Q: A valine lies in a surface loop of a bacterial glutathione S-transferase domain protein, with a methionine on a short helix nearby. A 78-residue helical minibinder is modelled against this patch.

Target sequence: MAQPIYKIASAQDWTTARAVGQLVGTPVDMADGYIHFSTAAQLAETLEKHYRGASGLVLATIDPDLISADLVWEPSRGGQLFPHLYAPLPMAAVIAERDLAARPDGGFDLPEIS

Starting binder: QELSEEEKELEYYAYALYVAAKTNPDPEIRERSRRELEEIIEEEPEELLEKIFRAFERYERLQEERKKRAKGGGGKSR

Backbone model:
Amino acid sequence: MAQPIYKIASAQDWTTARAVGQLVGTPVDMADGYIHFSTAAQLAETLEKHYRGASGLVLATIDPDLISADLVWEPSRGGQLFPHLYAPLPMAAVIAERDLAARPDGGFDLPEIS
Amino acid sequence: QELSEEEKELEYYAYALYVAAKTNPDPEIRERSRRELEEIIEEEPEELLEKIFRAFERYERLQEERKKRAKGGGGKSR
Repeated sequence: MAQPIYKIASAQDWTTARAVGQLVGTPVDMADGYIHFSTAAQLAETLEKHYRGASGLVLATIDPDLISADLVWEPSRGGQLFPHLYAPLPMAAVIAERDLAARPDGGFDLPEIS
Repeated sequence: QELSEEEKELEYYAYALYVAAKTNPDPEIRERSRRELEEIIEEEPEELLEKIFRAFERYERLQEERKKRAKGGGGKSR
């Protein structure tokens, strides 16, 4: 497997994705027209900039080989390449998921991310 | 004006079913999604259905734009 990539979504949106069999996207994804992911290295900054203090989040670990046909790496925040998926994310590509809780200071603990 | 939390959840669910019915590689998921969407369309008030159908129209416009970019440019990074 190539290095995993990660999706952050509300627990509510994730519940819908699991019930349906694919994630259509978060509201930001739908507005932008593709699903945003982070690498392990990008995840901390994404959480800090966009999710600080948020509750009800799920962190999903994704096998990028299972979505390679529609996955494109494009410049975004800070000129870095970020993985963008130009299709729905099938649940079959999810290899792990967990609830993600903010610490008291509003940051997040990211176990087993590397 | 503004949808209740329940109506927002149902709108999102209907949108997800619409997309899955068209795109999921598993034919059983496609068929189930179609059936569940038909039930929502049959049972929900017209005001909510109007918002749901507008969301489907936005999705179709996005897909047309993706197809035009893919055919005209040989695939674009976005």

How are its variants compared?

A: Each is set against the reference, the best design so far. All structures, and all verdicts on whether binding rises, falls or holds, come from computation rather than measurement.

Q: What does Y12F+N24D do? Binder Y12, on helix 1, lies against target D13, T16, V24 and M30 and hydrogen-bonds to the G25 backbone. Binder N24, in the following loop, hydrogen-bonds to target Q22.

A: It is predicted to weaken binding greatly. The pose shifts and both hydrogen bonds go. F12 touches target D13, T16 and G25 but leaves V24 and M30, while D24 only grazes V20, G21 and Q22. The missing hydroxyl may matter, though either substitution could be responsible.

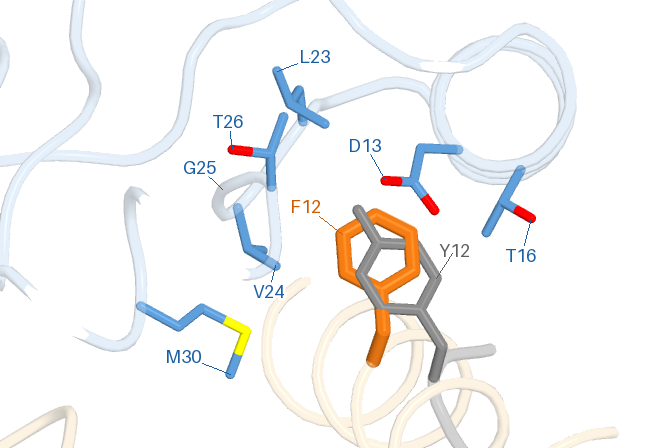
Y12F near target D13, T16, G25 and M30, with the old side chain gray, the new one orange and target residues blue. These views use one predicted model apiece and draw its polar contacts as dashes; a bond that most other predictions lack is treated as absent in the text.

Q: And Y12D+S77V? The same tyrosine is replaced, along with S77, a tail residue with no steady target contact.

A: Computed binding goes down sharply, and no reliable pose emerges. A short, charged aspartate probably cannot cover the nonpolar surface under the ring, although its effect is not isolated.

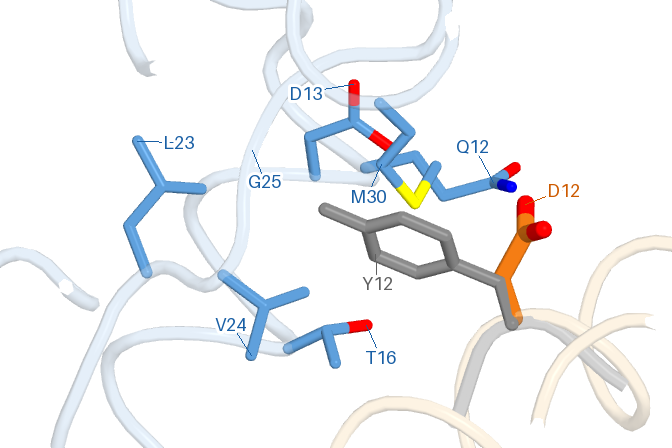
Y12D with target D13, T16, V24 and M30.

Q: Binder A20, on helix 1, rests against target Q22. How does A20I fare?

A: It ranks lower. I20 reaches target V20 and V24, but the pose shifts and binder Y12 loses target T16 and V24. The branched side chain seems to displace the helix.

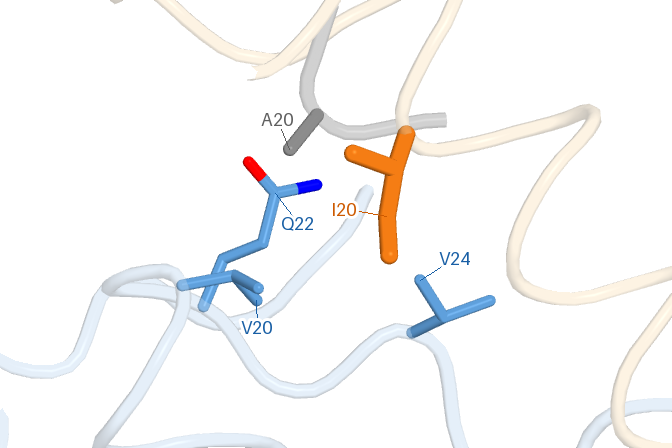
A20I with target V20, Q22 and V24.

Q: What about S77R alone, at that tail serine without lasting contacts?

A: Predicted binding is essentially unchanged. The arginine finds no steady partner either, as might be expected in a flexible tail.

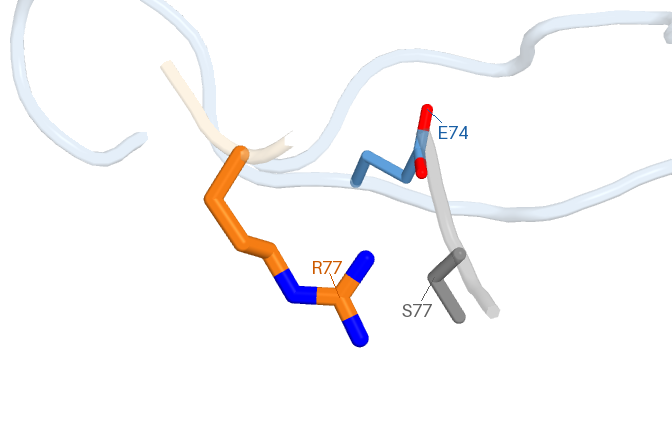
S77R and target E74, with the old binder overlaid on the new pose.

Q: Binder A16, on helix 1, touches target V24. What happens with A16Y?

A: This variant ranks far lower. Y16 contacts target T16, A17, V20, L23, V24 and M30 and hydrogen-bonds to the V24 and G25 backbones, yet binder Y12 loses target V24. The two rings may compete for one patch, so extra contacts need not mean a better fit.

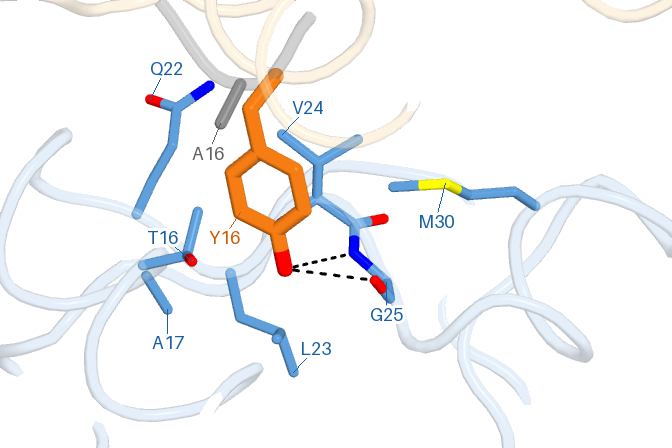
A16Y among target T16, A17, L23, V24, G25 and M30.

Q: N24T replaces the binder's loop asparagine, which hydrogen-bonds to target Q22. What is the result?

A: It is predicted to improve binding and becomes the reference. T24 only brushes target Q22, while binder T23 gains contact with target P88. Threonine may suit the turn after helix 1, but the contacts do not clearly explain the gain.

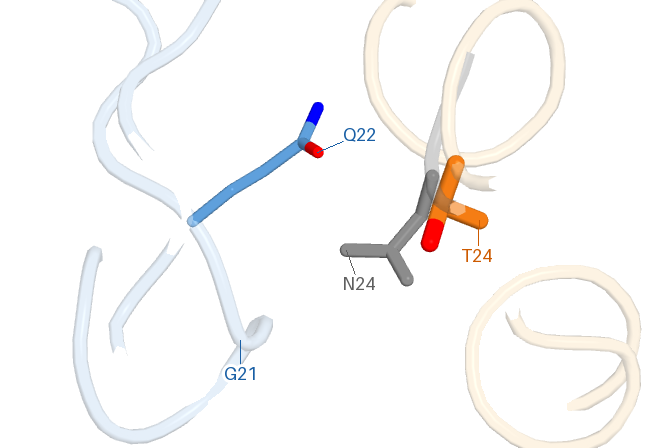
N24T beside target G21 and Q22.

Q: How about Y12V+T24R? Binder Y12 spans target D13, T16, V24 and M30 and bonds to G25, while binder T24 lightly touches target Q22.

A: The pair is predicted to impair binding severely, and the model cannot place the binder with confidence. Valine lacks tyrosine's reach and hydroxyl, and arginine may crowd the loop. Either could be the cause.

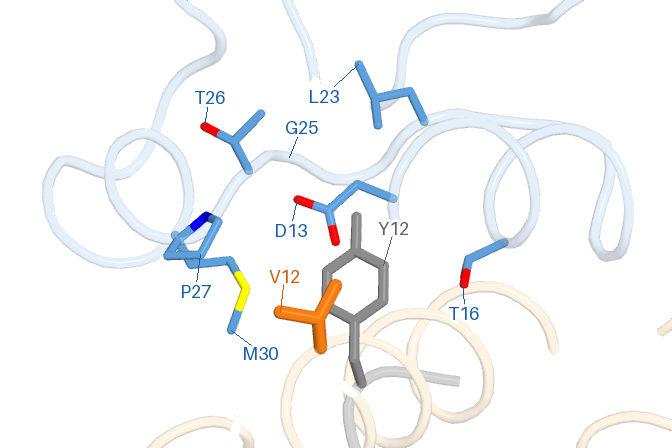
Y12V with target D13, T16, G25, P27 and M30.

Q: Binder L17, on helix 1, just skims target V20. What does L17F bring?

A: A large drop in computed binding. F17 sits against target V20, as binder A20 and I29 now do, but binder Y13 loses that valine and binder T23 loses target P88. The ring perhaps disturbs how the helix sits.

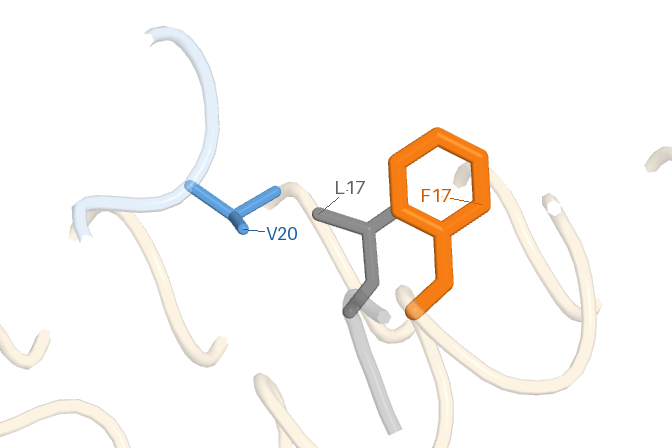
L17F next to target V20.

Q: What of A20E+R69L? Binder A20 contacts target Q22, and R69, on helix 3, has no stable partner on the target.

A: The variant ranks much lower. E20 touches target V20 and V24 and hydrogen-bonds to Q22, while L69 makes no steady contact. As with isoleucine, the pose shifts and binder Y12 loses target T16. This suggests limited room at binder position 20, though R69L may contribute.

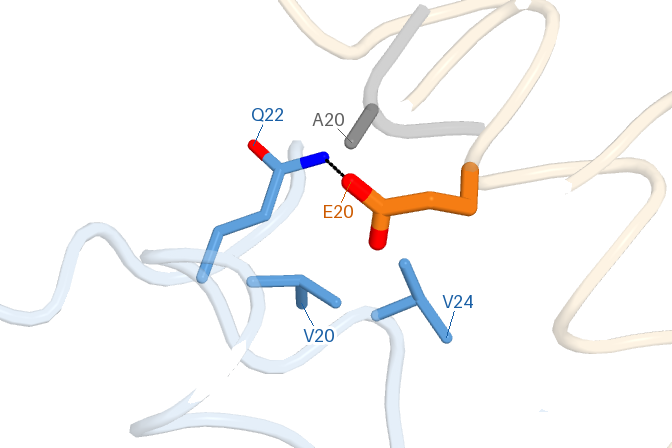
A20E with target V20, Q22 and V24.

Q: Binder V19, on helix 1, leans on target V24. How does V19P compare?

A: It is predicted to diminish binding greatly. P19 still touches target V24, but binder Y12 and A16 no longer do. Proline lacks the amide hydrogen that a helix relies on, so it probably distorts this stretch.

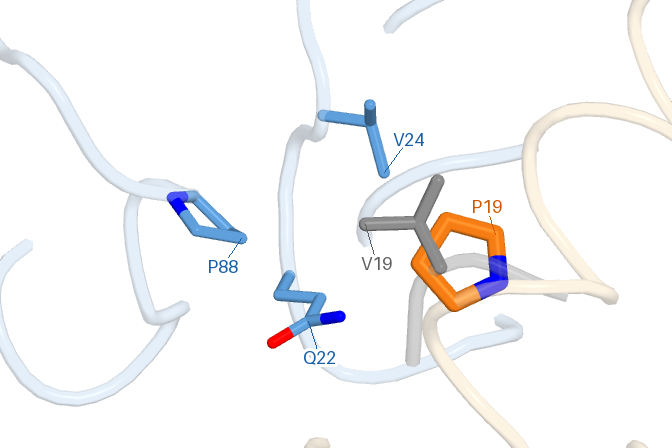
V19P with target Q22, V24 and P88.

Q: And G75N, at a tail glycine with no persistent target contact?

A: It ranks about level with the reference. N75 also stays unengaged, so the tail again seems to contribute little.

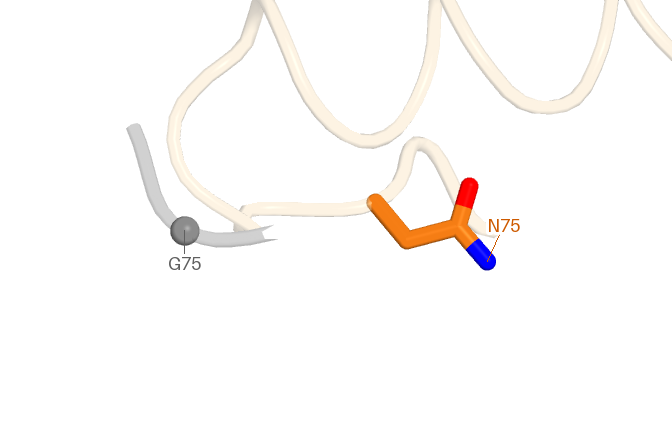
G75N with the old binder overlaid on the new pose and no target residue near enough to draw.

Q: Y12N changes only the tyrosine that covers target D13, T16, V24 and M30 and bonds to G25. What follows?

A: Computed binding falls steeply. N12 makes only glancing contact with target D13, P27 and M30, and binder A16 loses target V24. This isolates binder position 12 and suggests, consistent with the paired variants, that it needs a large ring with a hydrogen-bonding tip.

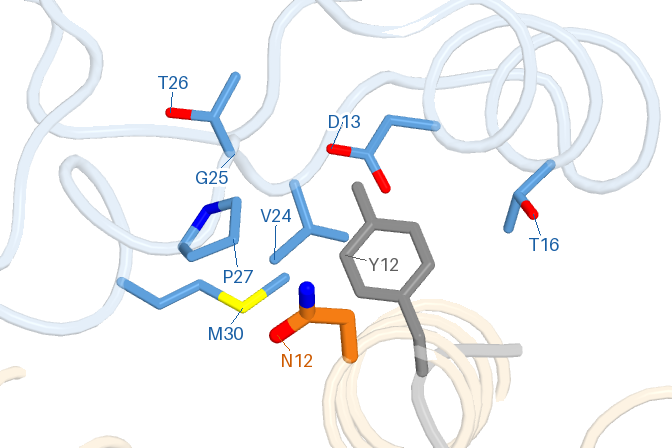
Y12N with target D13, T16, V24, P27 and M30.

Q: What does E28K+R66F do? Binder E28, on helix 2, has no steady target contact. Binder R66, on helix 3, lies against target Y86 and hydrogen-bonds to the G33 backbone.

A: It is predicted to boost binding and becomes the reference, retaining N24T. F66 keeps the Y86 contact without the hydrogen bond, and K28 stays off the target. Binder T24 now hydrogen-bonds to the target V20 backbone and rests on Q22, while binder E9 lets go of target Q12. Pairing two aromatic rings may help, but so might the charge reversal, and neither is tested alone.

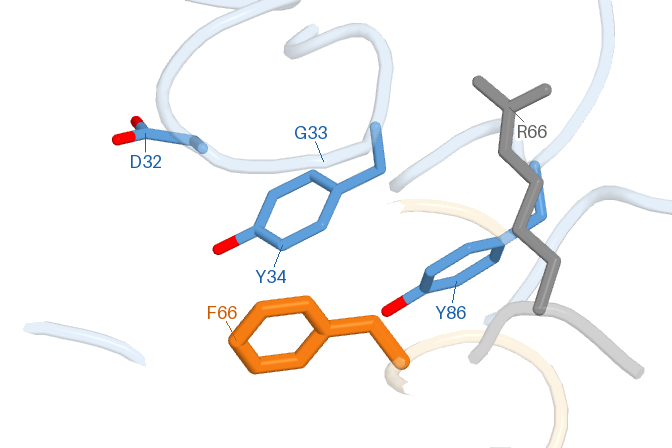
R66F with target D32, G33, Y34 and Y86, the old binder overlaid on the new pose.

Q: With binder T24 bonded to target V20 and touching Q22, how does T24L fare?

A: It ranks far lower and yields no dependable pose. Leucine is larger and has no side-chain hydroxyl, so this loop position appears to prefer something small and polar.

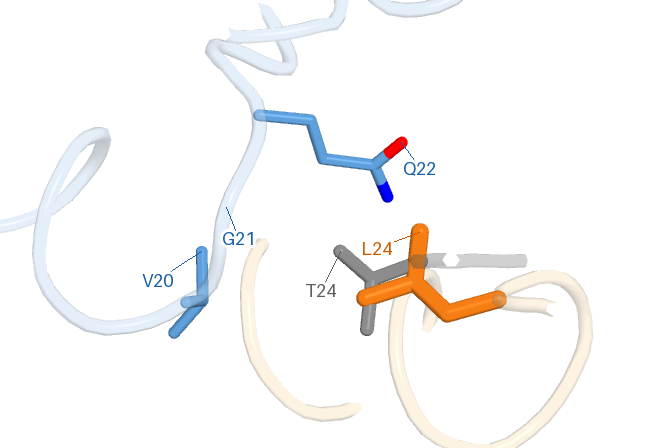
T24L beside target V20, G21 and Q22.

Q: What about I29V+Y59R? Binder I29, on helix 2, contacts target V20, and binder Y59, on helix 3, contacts target M30.

A: Together they are predicted to weaken binding. Both new residues keep those partners, but binder L62 loses target D32. Valine offers less nonpolar surface, and arginine may suit methionine less than a ring does, though their effects cannot be separated.

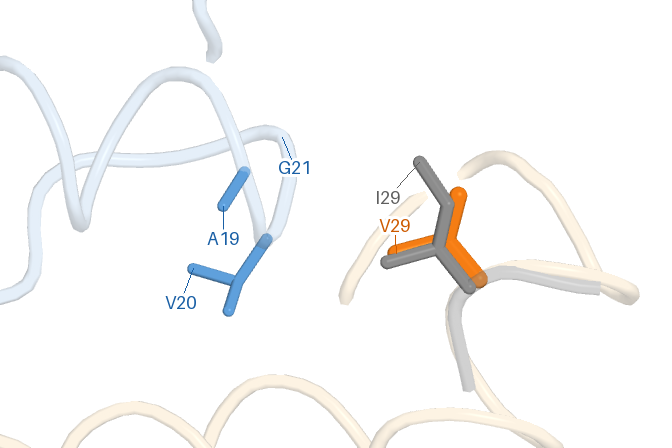
I29V with target A19, V20 and G21.

Q: And V19M+Q63I? Binder V19 touches target V24, and binder Q63, on helix 3, touches target G33.

A: Computed binding goes down a long way. Both contacts persist, and the M19 backbone hydrogen-bonds to target Q22. However, binder L62 loses target D32 and G33, and binder A70 loses target Y86. Helix 3 seems to sit less well, for which either substitution could account.

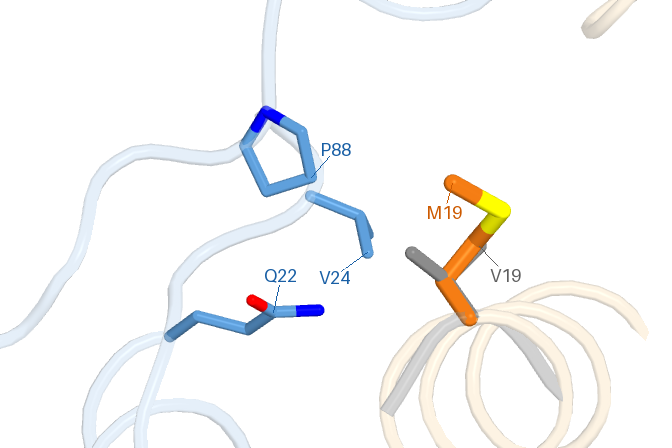
V19M with target Q22, V24 and P88.

Q: Y59N alters just the binder tyrosine lying on target M30. What is the outcome?

A: It is predicted to impair binding markedly. N59 still touches the methionine, but binder L62 comes away from target D32 and G33. Along with the arginine variant, this suggests that a broad ring against M30 helps seat helix 3.

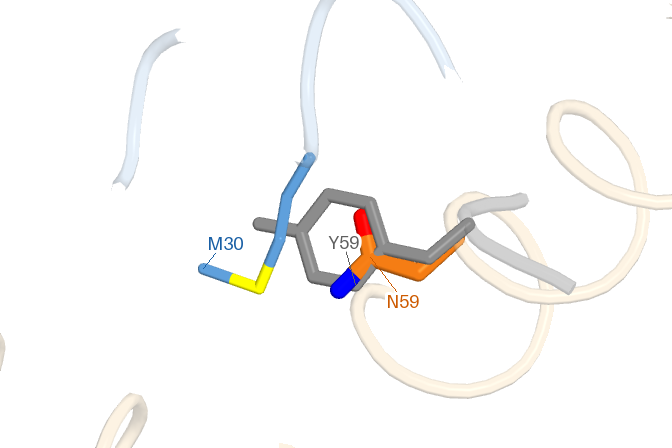
Y59N against target M30.

Q: Binder L62, on helix 3, fits against target D32 and G33. How does L62Y compare?

A: It ranks lower. Y62 contacts target A31 instead, and binder A70 loses target V72, although binder E9 regains target Q12. Tyrosine may be too long to nestle where leucine does.

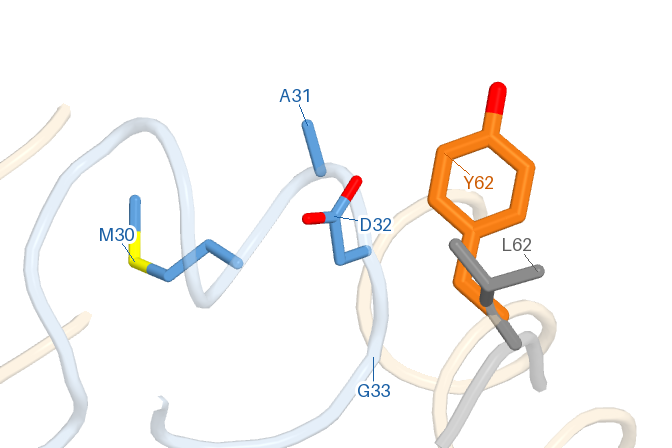
L62Y with target M30, A31, D32 and G33.

Q: Which design is best overall?

A: The one carrying N24T+E28K+R66F. It ranks higher than the start, and its interface is predicted with confidence.

Final binder: QELSEEEKELEYYAYALYVAAKTTPDPKIRERSRRELEEIIEEEPEELLEKIFRAFERYERLQEEFKKRAKGGGGKSR

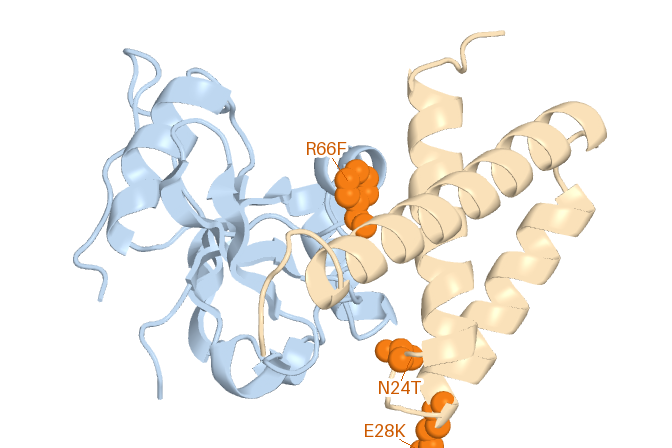
The final complex, with the target pale blue, the binder pale orange and the side chains that differ from the start as orange spheres.

Q: What does this target want from a binder?

A: The predictions favor a helix laid across target V24 and M30. Tyrosine at binder position 12 covers both and hydrogen-bonds to the target G25 backbone, supported by binder Y15 and V19. They favor alanine at binder positions 16 and 20, and leucine over phenylalanine at 17. In the loop, small polar residues suit the target: binder T23 bonds to target Q22, and binder T24 to the target V20 backbone.

On helix 3, they favor tyrosine at 59 against target M30 and leucine at 62 against target D32 and G33. Binder F66 lies on target Y86, though its advantage is seen only together with K28. Binder K67 forms a modelled salt bridge with target D70, but is never varied.

The tail appears tolerant at positions 75 and 77. The predictions argue against shrinking either binder Y12 or Y59, putting proline into helix 1, or adding bulk at 16, 17, 20, 24 or 62, even where that brings new contacts.